Side-chain swaps in a minibinder against a bacterial DUF1801 domain-containing protein

The target is a bacterial DUF1801 domain-containing protein: MPKAKFGTFDDLLQITEEAVRPIAIALRETVFKVDQNACEVVRLGDRAATYGVGPRKMLDGYAYILPYKGWVNLGFYQGIDLADPKELLEGTGAKMRHVKIRSVDDAKRSDVQALIKAALTRRKETVRS

The starting minibinder is: MKKKDAVYEMFVFLDENEELIDEDDPDYQIMTQGLMGDKNDPEKLYKAFLKLVKKYKLEIDEKVKEYIKVFEQ

The two are predicted to dock like this:
């Protein structure tokens, strides 16, 4: 029996608070607007969708969508490497950072799109086999 | 190497072995929430990591042993 559980984005929405679902959907649309070729892997054990240049989470992923109660974290696996002139990024870990997205309008902002684009570019520069 | 760097690398190791680990395991959830949710307490993450290695009999290599040494002083 497999110990890890993969799913679809709809499966993630089913375990997401109803009020937050529109935010998660808007963020997903923003990711695909920036990267039409994003490799989306939903891991229900993480309660998150990862977007990468390939299917590996920590090695290929550049961003993730992780719903909470009342907001969605748009996370960046290499967040410490990203230019962040508006100081949107939060986090205390070694490399990972996130932005708390509290509305559909915030999910569509150009500065959020710029962070996703920067994360994609950084992962393309650093990905290894 | 700082403790927060070591727990990041421990999470990479867990990711490489994700098919062996029950995603509902409370210790796996501690690691996930600590790193993805920014609840980064390196000592708490390290303790959860050790429990996962033991419970799932994960085969650690020399790199992982070096990460563990960061916490053993």
């Amino acid at each position: 029996m497999p110990k890890a559980k993969f799913g679809t984005f709809d499966d993630l929405l089913q375990i997401t608070e109803e009020a937050v679902r529109p935010i998660a959907i808007a963020l997903r649309e923003t990711v695909f607007k920036v990267d039409q070729n994003a490799c989306e892997v939903v891991r229900l054990g993480d309660r998150a969708a990862t977007y990468g240049v390939g299917p590996r989470k920590m090695l290929d992923g550049y961003a993730y969508i992780l719903p909470y109660k009342g907001w969605v974290n748009l996370g960046f696996y290499q967040g410490i490497d990203l230019a962040d002139p508006k100081e949107l990024l939060e986090g205390t870990g070694a490399k990972m950072r996130h932005v708390k997205i509290r509305s559909v309008d915030d999910a569509k902002r150009s500065d959020v799109q710029a962070l996703i684009k920067a994360a994609l570019t950084r992962r393309k520069e650093t990905v290894r086999s | 190497m700082k403790k927060k760097d070591a727990v990041y690398e421990m999470f990479v190791f867990l990711d490489e072995n994700e098919e062996l680990i029950d995603e509902d395991d409370p210790d796996y959830q501690i690691m996930t929430q600590g790193l993805m949710g920014d609840k980064n307490d390196p000592e708490k993450l390290y303790k959860a990591f050790l429990k996962l290695v033991k419970k799932y009999k994960l085969e650690i290599d020399e790199k992982v042993k070096e990460y563990i040494k960061v916490f053993e002083q």

All structures and binding effects here are computed predictions, and none has been measured in an experiment.

The first candidate, G37S, is predicted to be strongly deleterious relative to the starting design, which serves as the reference until a candidate improves on it. This loop glycine lies lightly against target Y64, L66 and Y68. Serine instead grazes target N73 and H98, and binder D38 stops packing on H98. The loop may need glycine's small size or backbone freedom.

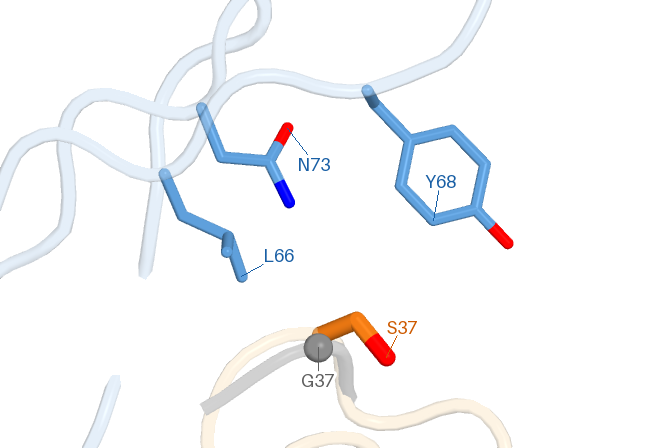
G37S near target L66, Y68 and N73, with the old side chain in gray, the new one in orange and target residues in blue. In every panel, a dashed line is a polar contact in that particular model; only those that persist from model to model count as bonds in the text.

N40L, in the same loop, is also predicted to be strongly deleterious. The asparagine only brushes target T92 and G93, yet with leucine the binder cannot be placed reliably. Asparagine often supports turns, so loop shape is a possible cause.

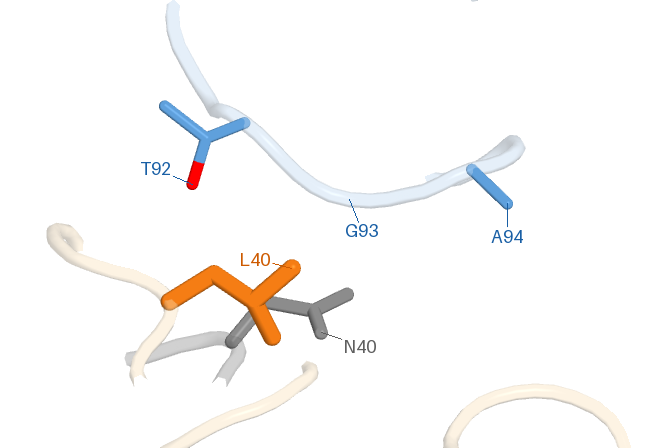
N40L with target T92, G93 and A94.

In helix 1, K4T comes out as highly deleterious in the prediction. Lysine rests against target A94, whereas threonine only skims T92 and A94, suggesting that a short, branched side chain lacks the reach. Elsewhere, binder D38 trades its packing on target H98 for a hydrogen bond and gains a salt bridge to target K100, without rescuing the candidate.

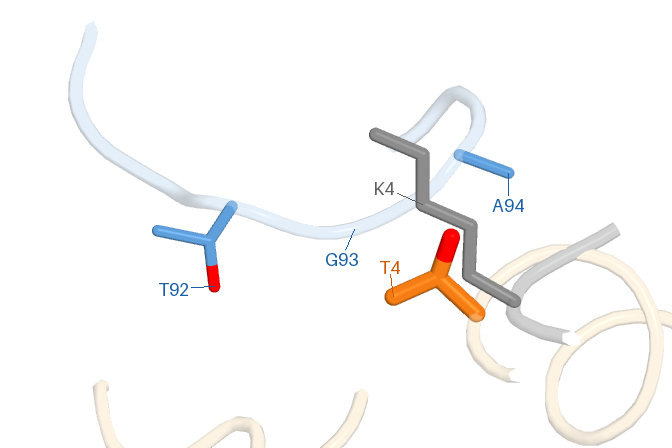
K4T with target T92, G93 and A94.

D22R, in the loop after helix 1, is predicted to be beneficial and becomes the reference. Aspartate has no stable contact, while the longer arginine lies against target P2. It may also ease repulsion within this very acidic binder loop. Binder D38 gains the same bonds to target H98 and K100 as with K4T, so those alone are unlikely to explain the improvement.

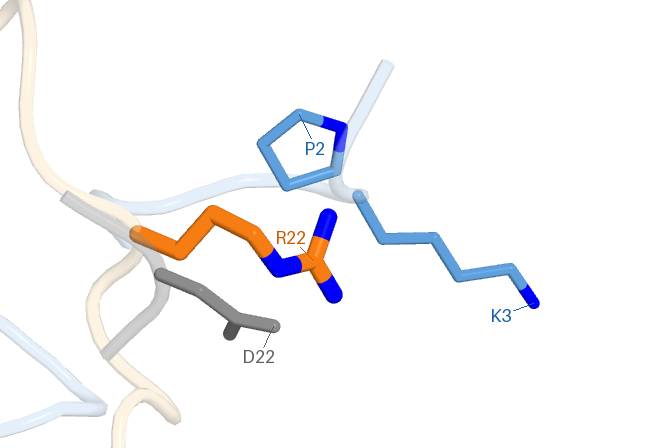
D22R with target P2 and K3.

The prediction for F11L, in helix 1, is strongly deleterious. Phenylalanine covers target K57 and M58, but leucine keeps only M58. Binder M36 also leaves target M96, although binder T32 gains a hydrogen bond to target D46. A broad ring probably spans the lysine and methionine side chains better than leucine can.

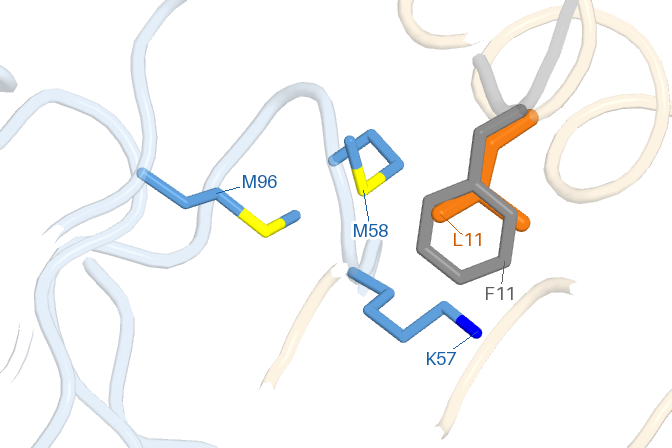
F11L with target K57, M58 and M96.

Q33H, in helix 2, is predicted to be markedly deleterious. Glutamine makes no lasting contact, while histidine settles against target D46, R47 and L66. Added contact is not automatically useful, and these contacts do not explain the loss.

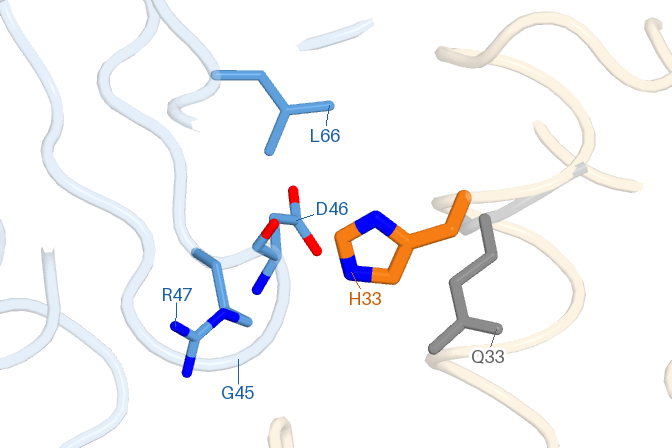
Q33H with target G45, D46, R47 and L66.

Combining Q33H, L35M and N40L is predicted to be strongly deleterious. Binder H33 grazes target G45, D46 and R47, and binder M35 rests on target M96. Binder L40 packs against target T92 and G93, with its backbone hydrogen bonding to T92. Meanwhile, binder M36 exchanges target D46 and M96 for L66, and binder D38 approaches the similarly charged target E90. The blame cannot be assigned to one swap, though Q33H is already costly alone.

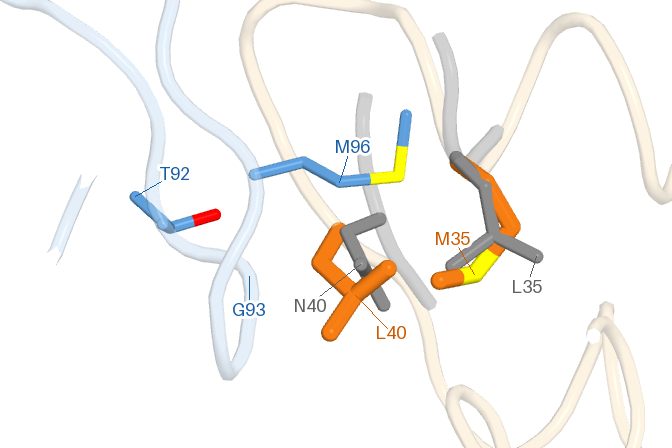
N40L and L35M with target T92, G93 and M96.

N40L by itself, now on the R22 reference, is again predicted to be highly deleterious. Leucine skims target T92 and G93 just as asparagine does, while binder M36 loses target M96. The loop seems to give up a polar residue for little hydrophobic burial in return.

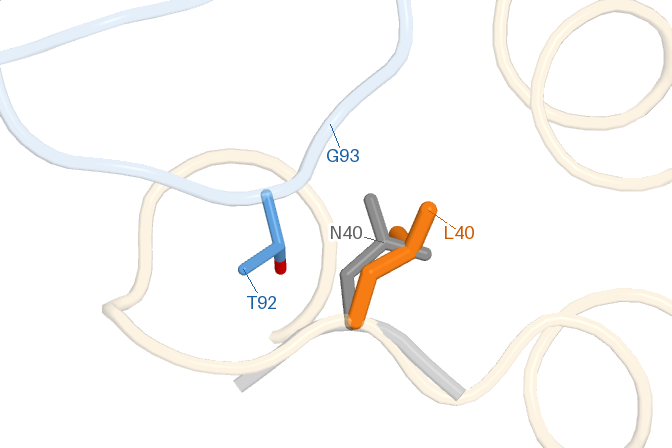
N40L with target T92 and G93.

For the loop swap D38Q, the predicted effect is strongly deleterious. Aspartate hydrogen bonds to target H98 and forms a salt bridge with target K100. Glutamine makes only glancing contact with these and with target Y68 and T92. Being neutral and longer, it probably misses both the charge and the geometry that suit this patch.

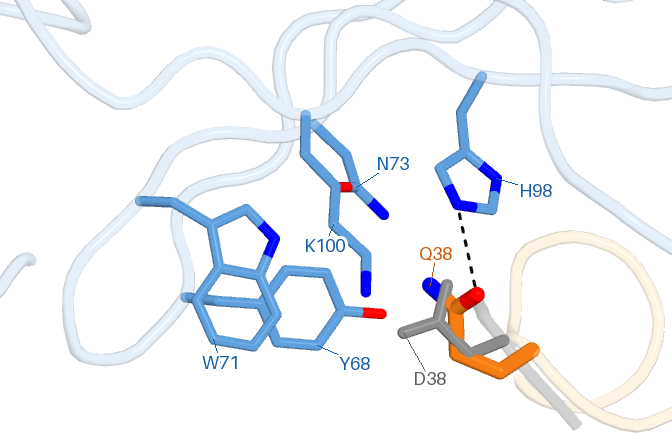
D38Q with target Y68, W71, N73, H98 and K100.

L35M alone is predicted to be beneficial and joins D22R in the reference. At this helix 2 position, leucine hardly reaches target Y64 and M96, whereas methionine packs against M96, plausibly because its unbranched chain extends and bends more freely. Binder F11 also gains target M96 as binder M36 loses it, and binder N40 settles on target G93. A useful swap can thus be hidden in a poor combination.

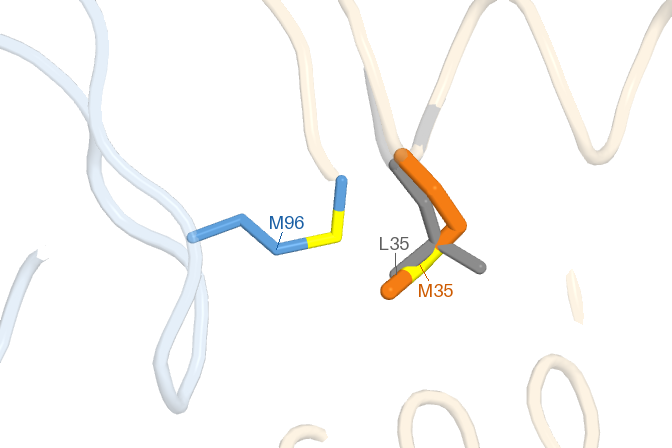
L35M with target M96.

Together, R22D, Q33H and P42V are predicted to be strongly deleterious. Binder H33 brushes target Y68, and binder Y28 gains a hydrogen bond to target D46. Neither position 22 nor position 42, in helix 3, has a stable target contact before or after, so arginine's earlier contact with target P2 is not persistent. The contacts leave this result unexplained, though changes in charge or fold could contribute.

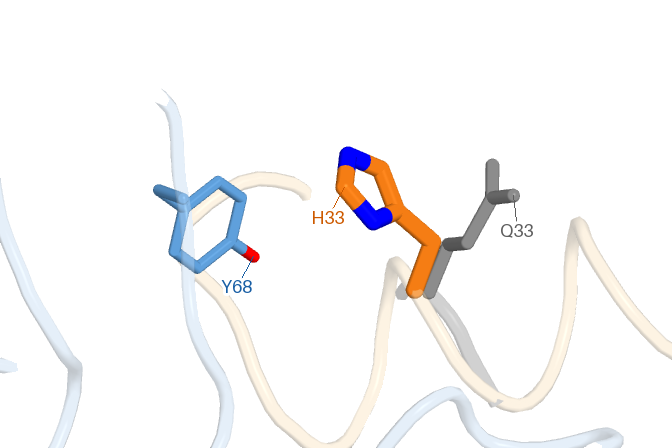
Q33H with target Y68.

On the M35 reference, F11L is once more predicted to be highly deleterious. The ring now spans target K57, M58 and M96, and leucine again retains only M58. The repeat suggests that hydrophobic character alone is not enough here.

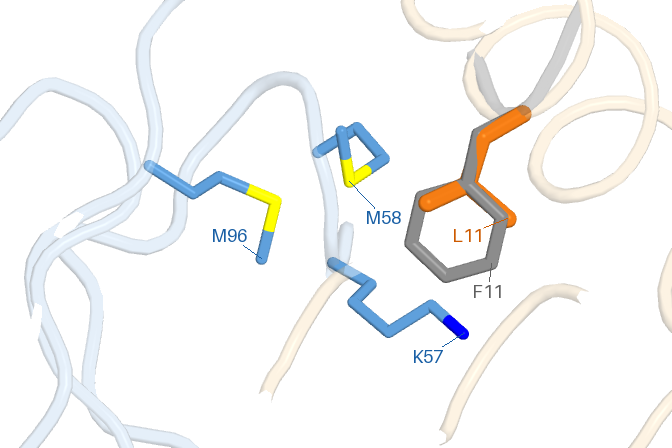
F11L with target K57, M58 and M96.

The candidate carrying D5I, F11D and D38L is predicted to be strongly deleterious, and no reliable bound arrangement emerges. In the reference, binder D5 in helix 1 merely grazes target A94. The other swaps remove the ring over target K57, M58 and M96 and the carboxylate facing target H98 and K100. Either loss could matter, but their effects cannot be separated.

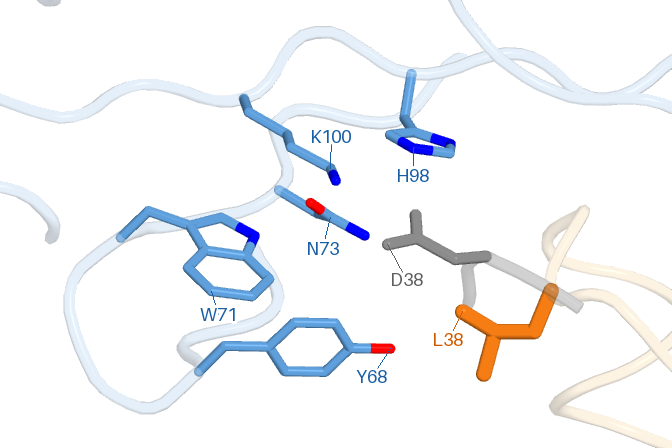
D38L, with the variant laid onto the earlier design's pose, beside target Y68, W71, N73, H98 and K100.

Q33H alone on this reference is predicted to be deleterious. Neither side chain holds a target contact, and binder F11 loses target M96. Histidine fares poorly whether or not it reaches the target, so its weaker helix preference relative to glutamine is one possible reason.

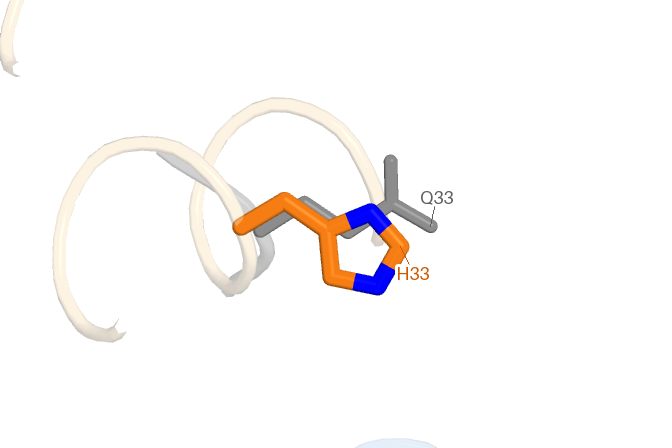
Q33H, with no target residue close enough to be drawn.

Y8D, E18Y and E23N together are predicted to be beneficial, and all three enter the reference. In helix 1, binder D8 keeps target M58 but gives up the tyrosine's contacts with target K95 and M96. Further along that helix, Y18 replaces a salt bridge to target R43 with packing on target K5, F6, R43 and G45. It keeps its own backbone bond to K5 and adds hydrogen bonds to the target backbone at K5, L44 and G45.

In the following loop, binder E23 rests on target K5 and G45. Its replacement, N23, packs on target M1 and G45 and hydrogen bonds to target K5 and the backbone of P2, A4 and G45, a role suited to an amide that both donates and accepts. Binder E19, D24 and Y28 gain contacts with target F6, M1 and D46 respectively, while binder F11 loses target M96 and binder D15 stops packing on target M58. The closer fit around the target's N-terminus probably outweighs the losses, but this candidate isolates no single swap.

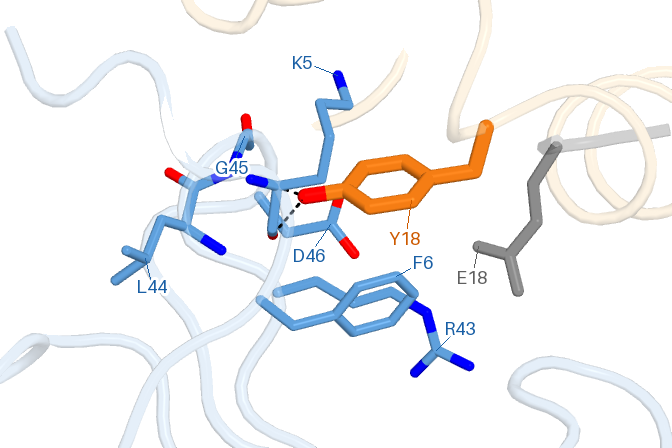
E18Y with target K5, F6, R43, L44, G45 and D46.

Y18W is predicted to be strongly deleterious. Tryptophan keeps only the packing on target F6 and none of tyrosine's hydrogen bonds. Binder E19, I21 and N23 also lose contacts with target F6, K5 and M1 respectively, despite some gains elsewhere. The larger ring, lacking a hydroxyl, appears to fit this site poorly.

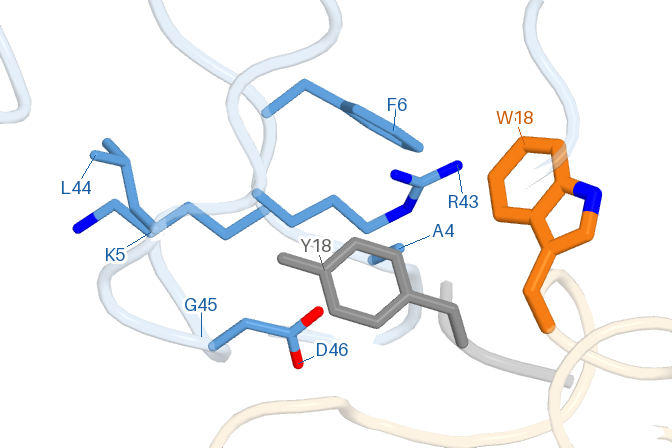
Y18W with target A4, K5, F6, R43, L44, G45 and D46.

D8N is predicted to be roughly neutral, so the reference keeps aspartate. Packing on target M58 gives way to light contact with target M58, A94, K95 and M96, and binder F11 regains M96. The negative charge at this position seems dispensable.

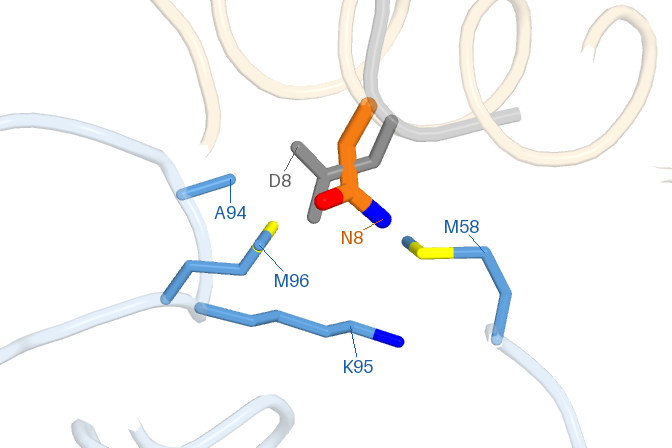
D8N with target M58, A94, K95 and M96.

At the end of helix 1, E19P has a strongly deleterious predicted effect. Glutamate lies against target F6, while proline only skims target A4 and F6. Neighboring binder Y18 loses its packing and hydrogen bonds with target K5, and new packing by binder D8, D15 and E16 does not compensate. Proline lacks a backbone NH and restricts the chain, so it may distort the turn that presents Y18.

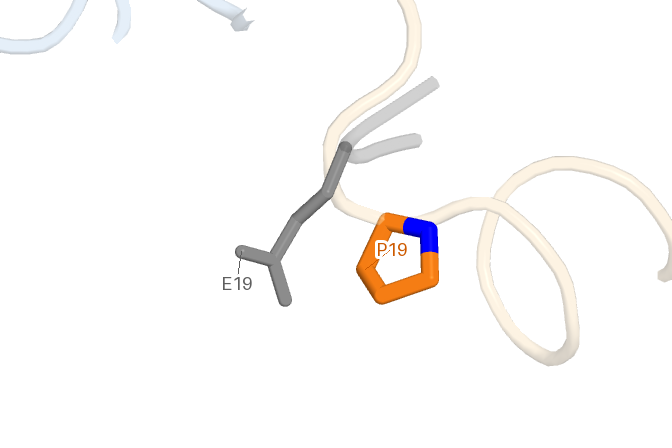
E19P, with the old binder laid onto the new pose and no target residue close enough to be drawn.

The reversion Y18E is predicted to be highly deleterious. Glutamate restores the salt bridge to target R43 but loses tyrosine's packing and hydrogen bonds, and binder E19, I21 and N23 shed the same contacts as with tryptophan. This isolates position 18: in this background, tyrosine is favored well above the charge pair.

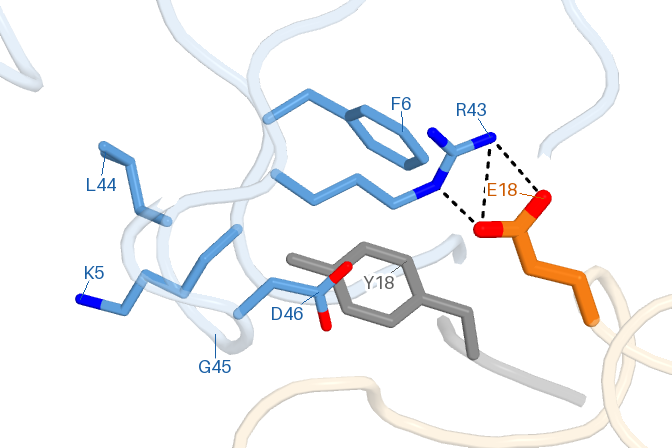
Y18E with target K5, F6, R43, L44, G45 and D46.

The best design carries Y8D, E18Y, D22R, E23N and L35M. It is predicted to be far better than the start, with a confidently modelled interface, and its sequence is: MKKKDAVDEMFVFLDENYELIRNDDPDYQIMTQGMMGDKNDPEKLYKAFLKLVKKYKLEIDEKVKEYIKVFEQ

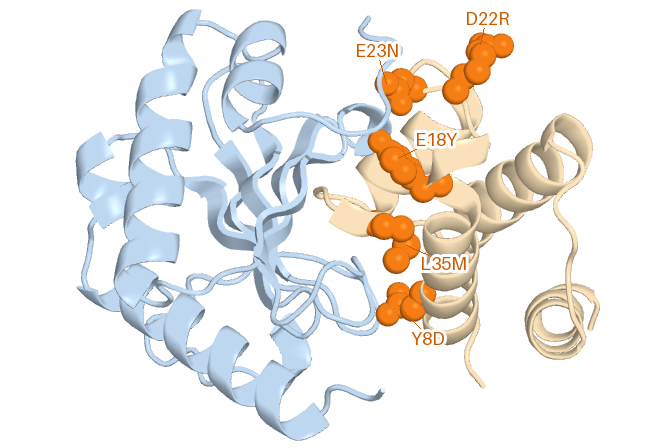
The whole final complex, with the target in pale blue, the binder in pale orange and side chains that differ from the start as orange spheres.

For this target, the predictions favor tyrosine at binder position 18, where it combines ring packing with hydrogen bonds to the target backbone at K5, L44 and G45. Binder N23 extends that network to the target's N-terminus, although its contribution is never tested alone. They also favor phenylalanine at 11 over target K57 and M58, a flexible methionine at 35 against target M96, and aspartate at 38 facing target H98 and K100, despite nearby target E90.

In the binder's supporting positions, the predictions prefer a long lysine at 4, arginine over aspartate at 22, and glycine at 37 and asparagine at 40 in the loop, while position 8 accepts aspartate or asparagine. They argue against leucine at 11 or 40, tryptophan or glutamate at 18, proline at 19, histidine at 33 and removing the charge at 38. Several costly swaps fall where target contact is slight, so such positions should not be assumed free to change.